# Designing a minibinder against a cyclic nucleotide-binding domain protein

The target is a cyclic nucleotide-binding domain-containing protein from Chloroflexota, and the sequence here may be just one domain of it.

Target sequence: MVSPELLRRYPFFSGLDEERLVFLAKAAQEDSVAAGEYFFRDGDTLNNLYILMDGEVAITATLPTKGREIVLSSINPGEVFAWSALVPPYQATSAAKAVSPCRVVALDCAPLRTRFAEDHTFGYVIMAQLAQVMRDRIRAMRMETIACLAD

The site is largely hydrophobic. It follows a helical stretch of the target from H120 to L149, which includes the positively charged R135 and R142. Alongside lie W83, strand residues such as I59, L63 and L72, and nearby loops.

Starting binder: NEIKKIKLAFLYDEAKILKKILEEMLKIAKESDDDDDDDEDLEEMIRALLREVDEEMEEVERLLKEQ

Structure prediction before any mutation:
């Protein structure tokens, strides 16, 4: 459990009334992850959505031919990652690695999924925030990838 | 060009997840029995976003074939 006031610091939770924010706060934990440790690896079943409070996280993939790990995207403080925990089949399509010591809010998605089935408006608000975050991130990654193709 | 292929494949996978999110949002918007005029505008907005995602996925597929 964290305080609802901690969650209010982050734009991802904007648009929620007090009751729903308190529900999220009860499903959340503050956690620390050491530099070099993984939050998850490709193919893992995901149980948590994360908000990065401090530090840096790299979203990575492993190249098939040499086993070299490459960075697909960087996560900075205030940003959300691991949203596949809310979307079937709830499996990671990448790894997430702490590049530095990190502090996160870890939001347990199991109670959230149950609550969304009972409260469709709550589910819609959270899904709309995810859609906005993902749309922006896909756009940024496309621009980066197009630049690499031009090289 | 293994790195570029993996980045494009990841981008495609992320777009698929966004599509699933938008499809769930559309389902909720359609099943709302609150006959508020905002529901029809919301459905139109979600369908427009779905078209954008479909076009993005098609473009990424084209780029993958060219690699």
């Amino acid at each position: 459990m964290v305080s609802p006031e901690l969650l209010r610091r982050y734009p991802f939770f904007s648009g929620l009334d007090e009751e729903r924010l308190v529900f999220l706060a009860k499903a959340a934990q503050e956690d620390s992850v050491a530099a070099g440790e993984y939050f998850f690896r490709d193919g893992d079943t995901l149980n948590n959505l994360y908000i990065l409070m401090d530090g840096e996280v790299a979203i990575t993939a492993t190249l098939p031919t040499k086993g070299r790990e490459i960075v697909l995207s960087s996560i900075n403080p205030g940003e959300v990652f691991a949203w596949s925990a809310l979307v079937p089949p709830y499996q990671a399509t990448s790894a997430a690695k702490a590049v530095s010591p990190c502090r996160v809010v870890a939001l347990d998605c199991a109670p959230l999924r149950t609550r969304f089935a009972e409260d469709h408006t709550f589910g819609y608000v959270i899904m709309a925030q995810l859609a906005q975050v993902m749309r922006d991130r896909i756009r940024a990654m496309r621009m980066e990838t197009i630049a690499c193709l031009a090289d | 060009n293994e790195i570029k292929k993996i980045k494009l494949a990841f981008l495609y996978d992320e777009a698929k997840i966004l599509k699933k999110i938008l499809e769930e949002m559309l389902k909720i918007a359609k099943e709302s029995d609150d006959d508020d005029d905002d529901d029809e505008d919301l459905e139109e907005m979600i369908r427009a976003l779905l078209r954008e995602v479909d076009e993005e996925m098609e473009e990424v597929e084209r780029l993958l074939k060219e690699q």

This 67-residue binder has two helices. Helix 1 supplies most of the interface, while helix 2 adds hydrophobic contacts and salt bridges. Each step alters the incumbent, the best design so far. All structures and outcomes described here are computed predictions, not laboratory measurements.

## Step 1: E56Q

E56Q is predicted to diminish binding. On binder helix 2, E56 rests against target I138 and R142 and forms a salt bridge with the arginine. Glutamine is similar in size but neutral, and only grazes both, so the missing charge is the likely cause. The starting design remains the incumbent.

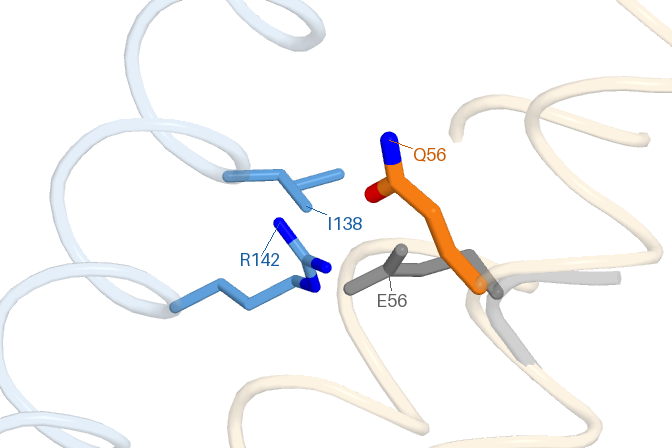
E56Q beside target I138 and R142, with the old side chain in gray, the new one in orange and target residues in blue. Here and below, any dashes link polar atoms that lie close in one sampled model; the text follows the consensus of the predictions, so the two can differ.

## Step 2: A15P

A15P brings a large predicted loss. In the middle of helix 1, proline meets target I138 more fully than alanine does, but binder L11 loses I138 and binder K20 loses its hydrogen bond to the backbone of target P88. Proline lacks the amide hydrogen that a helix relies on, so it probably distorts the main binding helix. A15 stays.

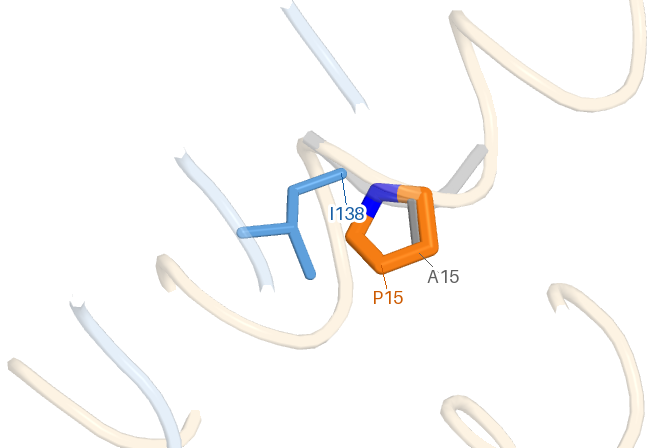
A15P next to target I138.

## Step 3: I46F

With I46F, predicted affinity decreases. I46, on binder helix 2, only brushes target Y124, whereas phenylalanine settles against target A128. Along helix 1, however, contacts shift, and binder F10 loses target I59. The ring may alter how the helices sit, and the change is dropped.

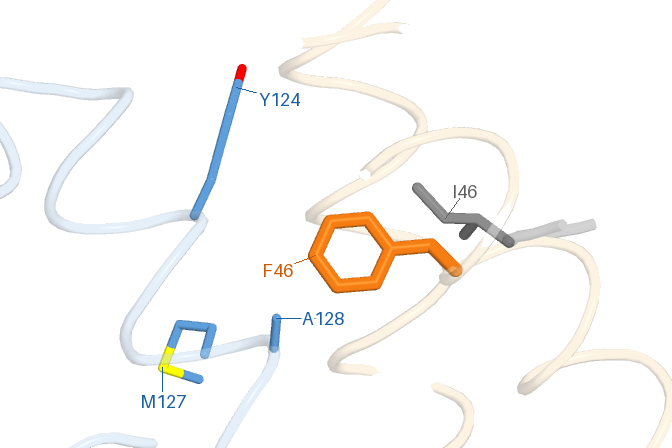
I46F with target Y124, M127 and A128.

## Step 4: E2S

E2S is predicted to be very harmful. At the start of binder helix 1, E2 lies against target L63 and P64 and hydrogen-bonds to target T65, including its backbone. Serine keeps no lasting contact, presumably because it is too short to reach this loop. E2 is retained.

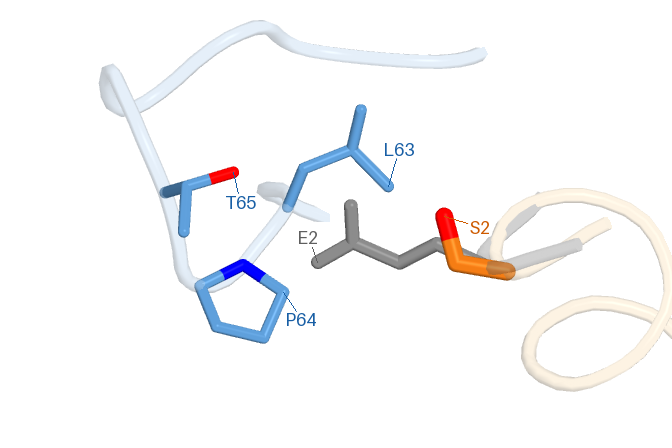
E2S near target L63, P64 and T65.

## Step 5: I3F + F10Y + L18F + E52K

The design with I3F + F10Y + L18F + E52K is predicted to bind far worse and is discarded. In the incumbent, I3 and F10 lie on the target's strands, L18 sits among target A131, M134, R135 and I138, and E52 pairs with target R135. The variant cannot be placed reliably, so its contacts are unknown. Crowding by larger side chains and repulsion between lysine and arginine are both plausible, but no single change can be blamed.

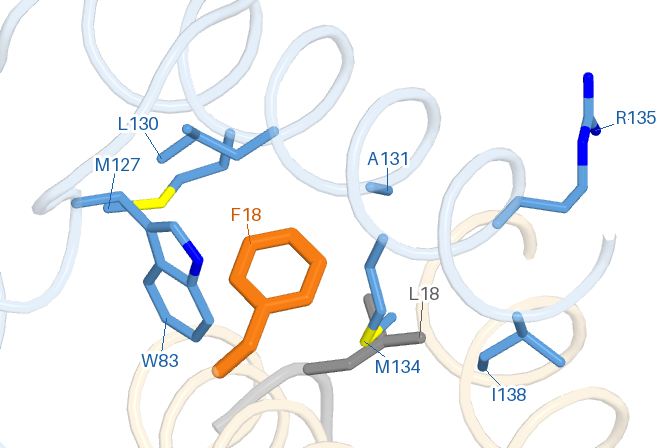
L18F amid target residues including A131, M134, R135 and I138.

## Step 6: K7I

Predicted affinity decreases sharply with K7I. On binder helix 1, K7 forms a salt bridge with target E144, while isoleucine merely skims target L72, M141 and T145. The short, branched side chain seems to give up a charge pair without reaching a substitute partner. The incumbent stands.

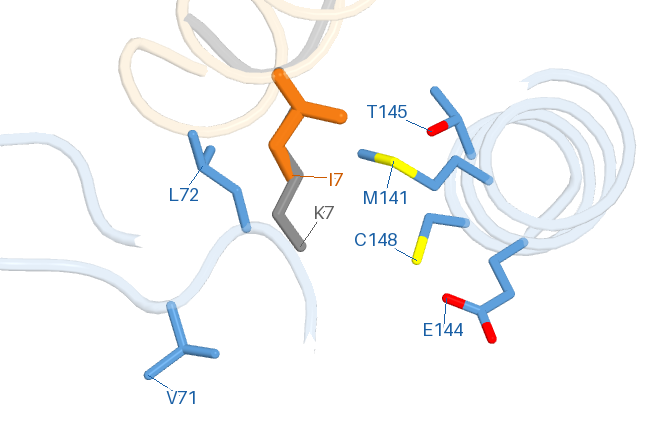
K7I with target L72, M141, E144 and T145.

## Step 7: L11Y

L11Y gives a predicted loss. L11, on binder helix 1, fits among target I138, M141 and R142. Tyrosine loses R142, and nearby binder E14 loses its hydrogen bond to target W83. The long, rigid ring may suit this space less well than leucine, which stays.

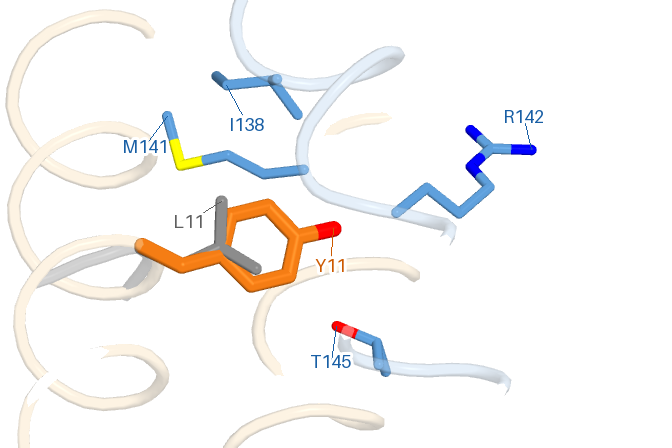
L11Y among target I138, M141, R142 and T145.

## Step 8: I46V

I46V is predicted to be harmful and is not kept. Both side chains make only glancing contact with target Y124 from helix 2, so the interface contacts do not explain the result.

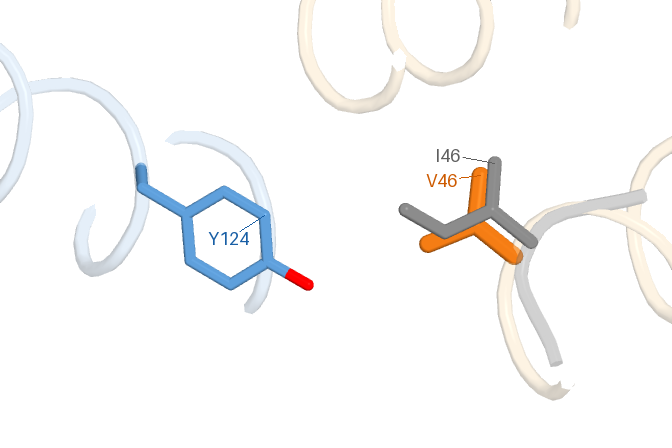
I46V beside target Y124.

## Step 9: I28F

I28F is predicted to boost binding. Toward the end of helix 1, isoleucine touches target H120 and Y124. Phenylalanine keeps these and extends to target F116, G123 and M127. Binder E24 and A29 also gain contacts, although binder I17 and I21 leave target V87. The ring apparently fills an aromatic-lined hollow that isoleucine only partly occupies. This design becomes the incumbent.

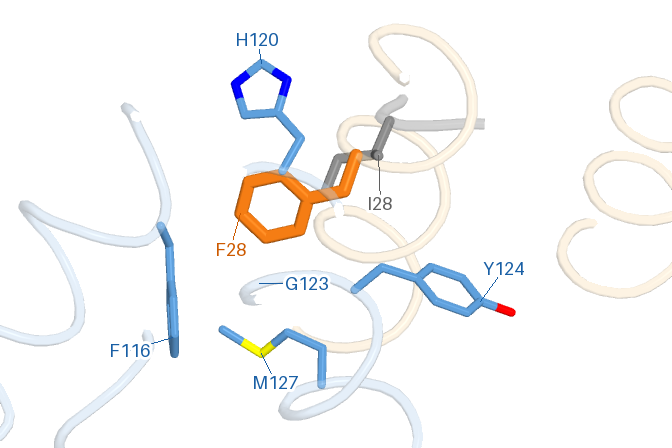
I28F with target F116, H120, G123, Y124 and M127.

## Step 10: E2Y + E14R + E24A + L63D

A large predicted loss follows from E2Y + E14R + E24A + L63D. On binder helix 1, Y2 lets go of the loop at target T65, R14 hydrogen-bonds to target T93 instead of W83, and A24 no longer reaches target M127. On binder helix 2, D63 gives up leucine's contact with target L149. The lost loop contact echoes E2S, although any of these changes could contribute. None is kept.

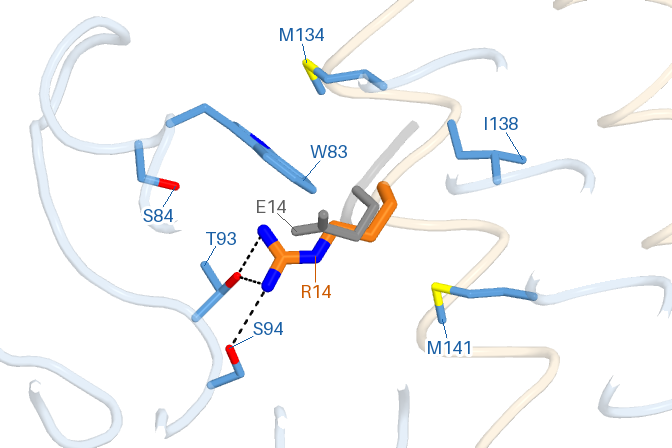
E14R surrounded by target residues including W83, T93 and I138.

## Step 11: K7F + A15Y + I21V + L49W

Together, K7F + A15Y + I21V + L49W yield a predicted gain. In the incumbent, K7 already lacks its earlier salt bridge, and phenylalanine now reaches target I70 and L72. Where alanine only grazes target I138, Y15 lies against it and hydrogen-bonds to target R142. V21 keeps isoleucine's partners, target M127, L130 and A131, while W49 on helix 2 retains target R135 and adds A131. The salt bridge to target R142 passes from binder E56 to E59.

The aromatic rings plausibly cover surface that was underused, but their separate contributions are unknown. All four changes enter the incumbent.

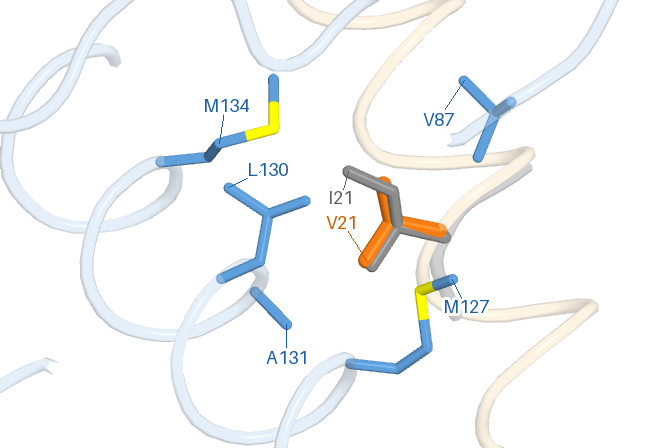
I21V near target M127, L130 and A131.

## Step 12: K4A + I6V + Y15K + E31K

K4A + I6V + Y15K + E31K, all on helix 1, leaves predicted affinity about the same. The smaller A4 still touches target L149, and V6 still touches target L63 and I70. K15 keeps target I138 but loses the hydrogen bond to R142, and K31 disengages from target H120. The lost hydrogen bonds appear dispensable, unless new contacts, such as binder F7 with target T145, compensate. The incumbent is unchanged.

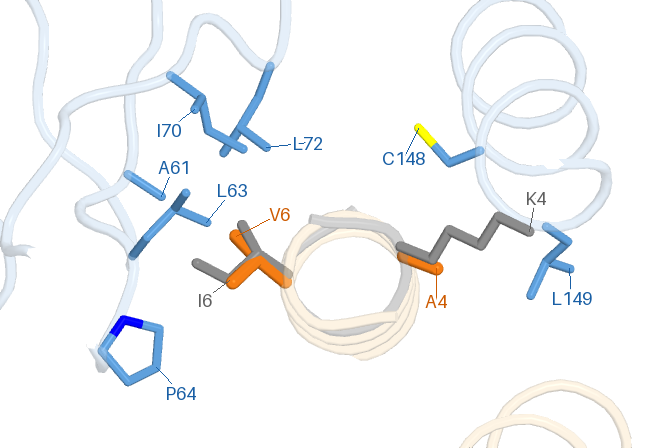
I6V and K4A with target residues including L63, I70 and L149.

## Step 13: F7R + A9E + E31K + D36K

The set F7R + A9E + E31K + D36K is predicted to be harmless, but offers no clear gain and is not adopted. Arginine replaces the ring's hydrophobic contacts with hydrogen bonding to the backbone of target V71 and L72, which suggests that either chemistry can engage this strand. K31 touches target H120 without glutamate's hydrogen bond. Binder positions 9, in helix 1, and 36, in the loop, make no lasting target contact before or after.

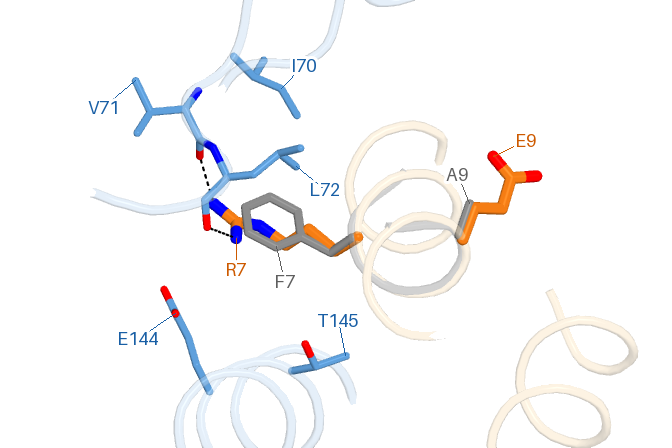
F7R and A9E, shown with target I70, V71 and L72.

## Step 14: F7M + Y15L + V21W + E31D

F7M + Y15L + V21W + E31D is predicted to diminish binding greatly and is discarded. No dependable model of the complex emerges, so the new contacts cannot be read. The changes remove the rings that meet target L72 and I138, shorten the side chain that reaches target H120, and put tryptophan where valine fits against target M127, L130 and A131. Crowding at binder position 21 is a reasonable guess, but it is not tested alone.

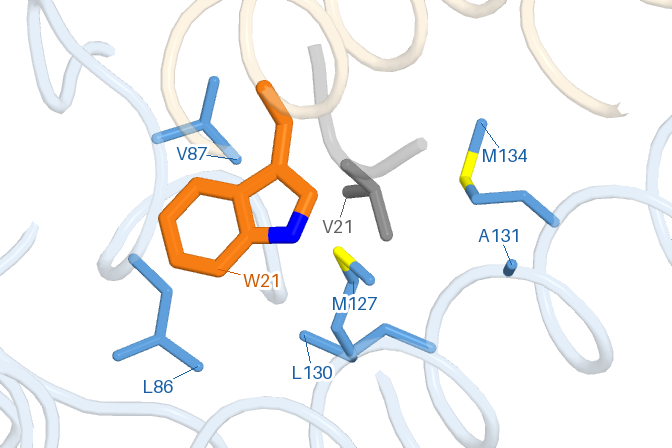
V21W among target V87, M127, L130, A131 and M134.

## Step 15: F10H + E14I + Y15K + I17L

With F10H + E14I + Y15K + I17L, the design is predicted to bind worse. In the middle of binder helix 1, H10 keeps target L72 and M141 but loses I59 and S94. I14 cannot hydrogen-bond to target W83, and K15 loses the bond to target R142. L17 adds target V87 to its contact with M134, which apparently does not offset the poorer fit elsewhere. The incumbent stays.

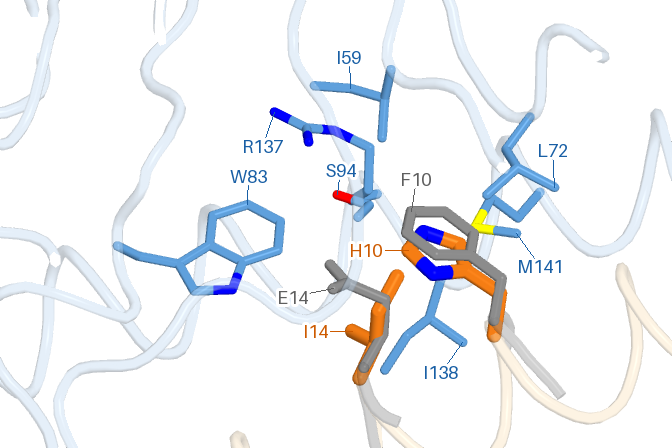
F10H and E14I with target I59, L72, W83, S94 and M141.

## Step 16: L11E + I17L + I46W + E52D

Predicted affinity decreases with L11E + I17L + I46W + E52D. E11 trades leucine's fit against target M141 and R142 for a salt bridge to R142, and L17 only brushes target M134 and its surroundings. On binder helix 2, W46 gains a hydrogen bond to target Y124, while the shorter D52 loses the salt bridge to target R135. The new polar contacts seem not to repay what is lost, and the changes are dropped.

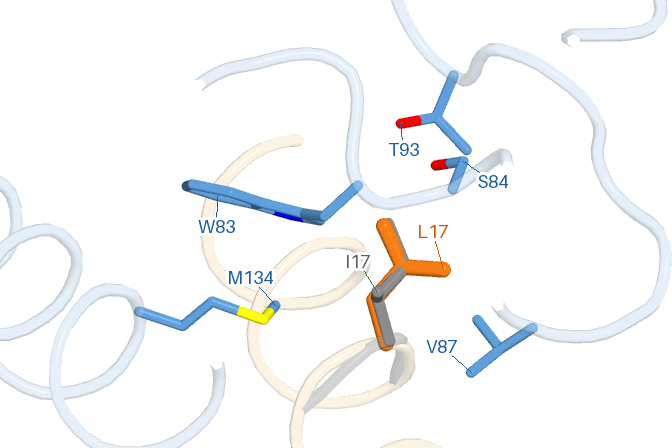
I17L near target W83, S84, V87, T93 and M134.

## The final design: K7F + A15Y + I21V + I28F + L49W

The best design overall is the incumbent from step 11, which also carries I28F from step 9. It is predicted to bind far better than the starting design, and its interface is modelled with confidence.

Final sequence: NEIKKIFLAFLYDEYKILKKVLEEMLKFAKESDDDDDDDEDLEEMIRAWLREVDEEMEEVERLLKEQ

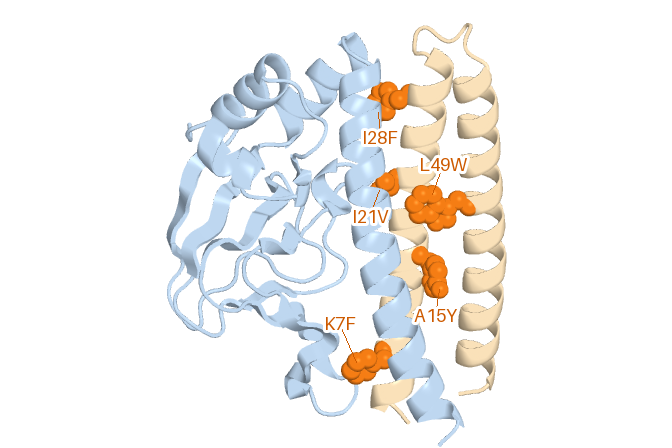
The whole final complex, with the target in pale blue, the binder in pale orange and side chains that differ from the start as orange spheres.

## What this target wants from a binder

The predictions favor an unbroken helix with a long hydrophobic face. Binder F10 spans target I59, L72 and M141, while binder L11, I17, L18, V21 and M25 follow the target's helical stretch. Phenylalanine at binder position 28, beside target F116 and Y124, is the only change that gives a predicted gain when tested alone. Aromatic residues at 7, 15 and 49 are favored as a group with V21, although arginine at 7 and lysine at 15 are each tolerated within other sets of changes.

Around this face, the predictions favor glutamates: binder E2 for the loop at target T65, E14 for target W83, E52 for target R135, and E56 or E59 for target R142. Single changes support E2 and, in the starting design, E56. The others rest on modelled contacts or combined changes. Binder positions 4, 6, 9, 31 and 36 appear more forgiving.

The predictions argue against proline within helix 1, serine at 2, isoleucine at 7, tyrosine at 11, and either phenylalanine or valine in place of I46. Bulky rings at 18 and 21 also deserve caution, though they appear only in combinations.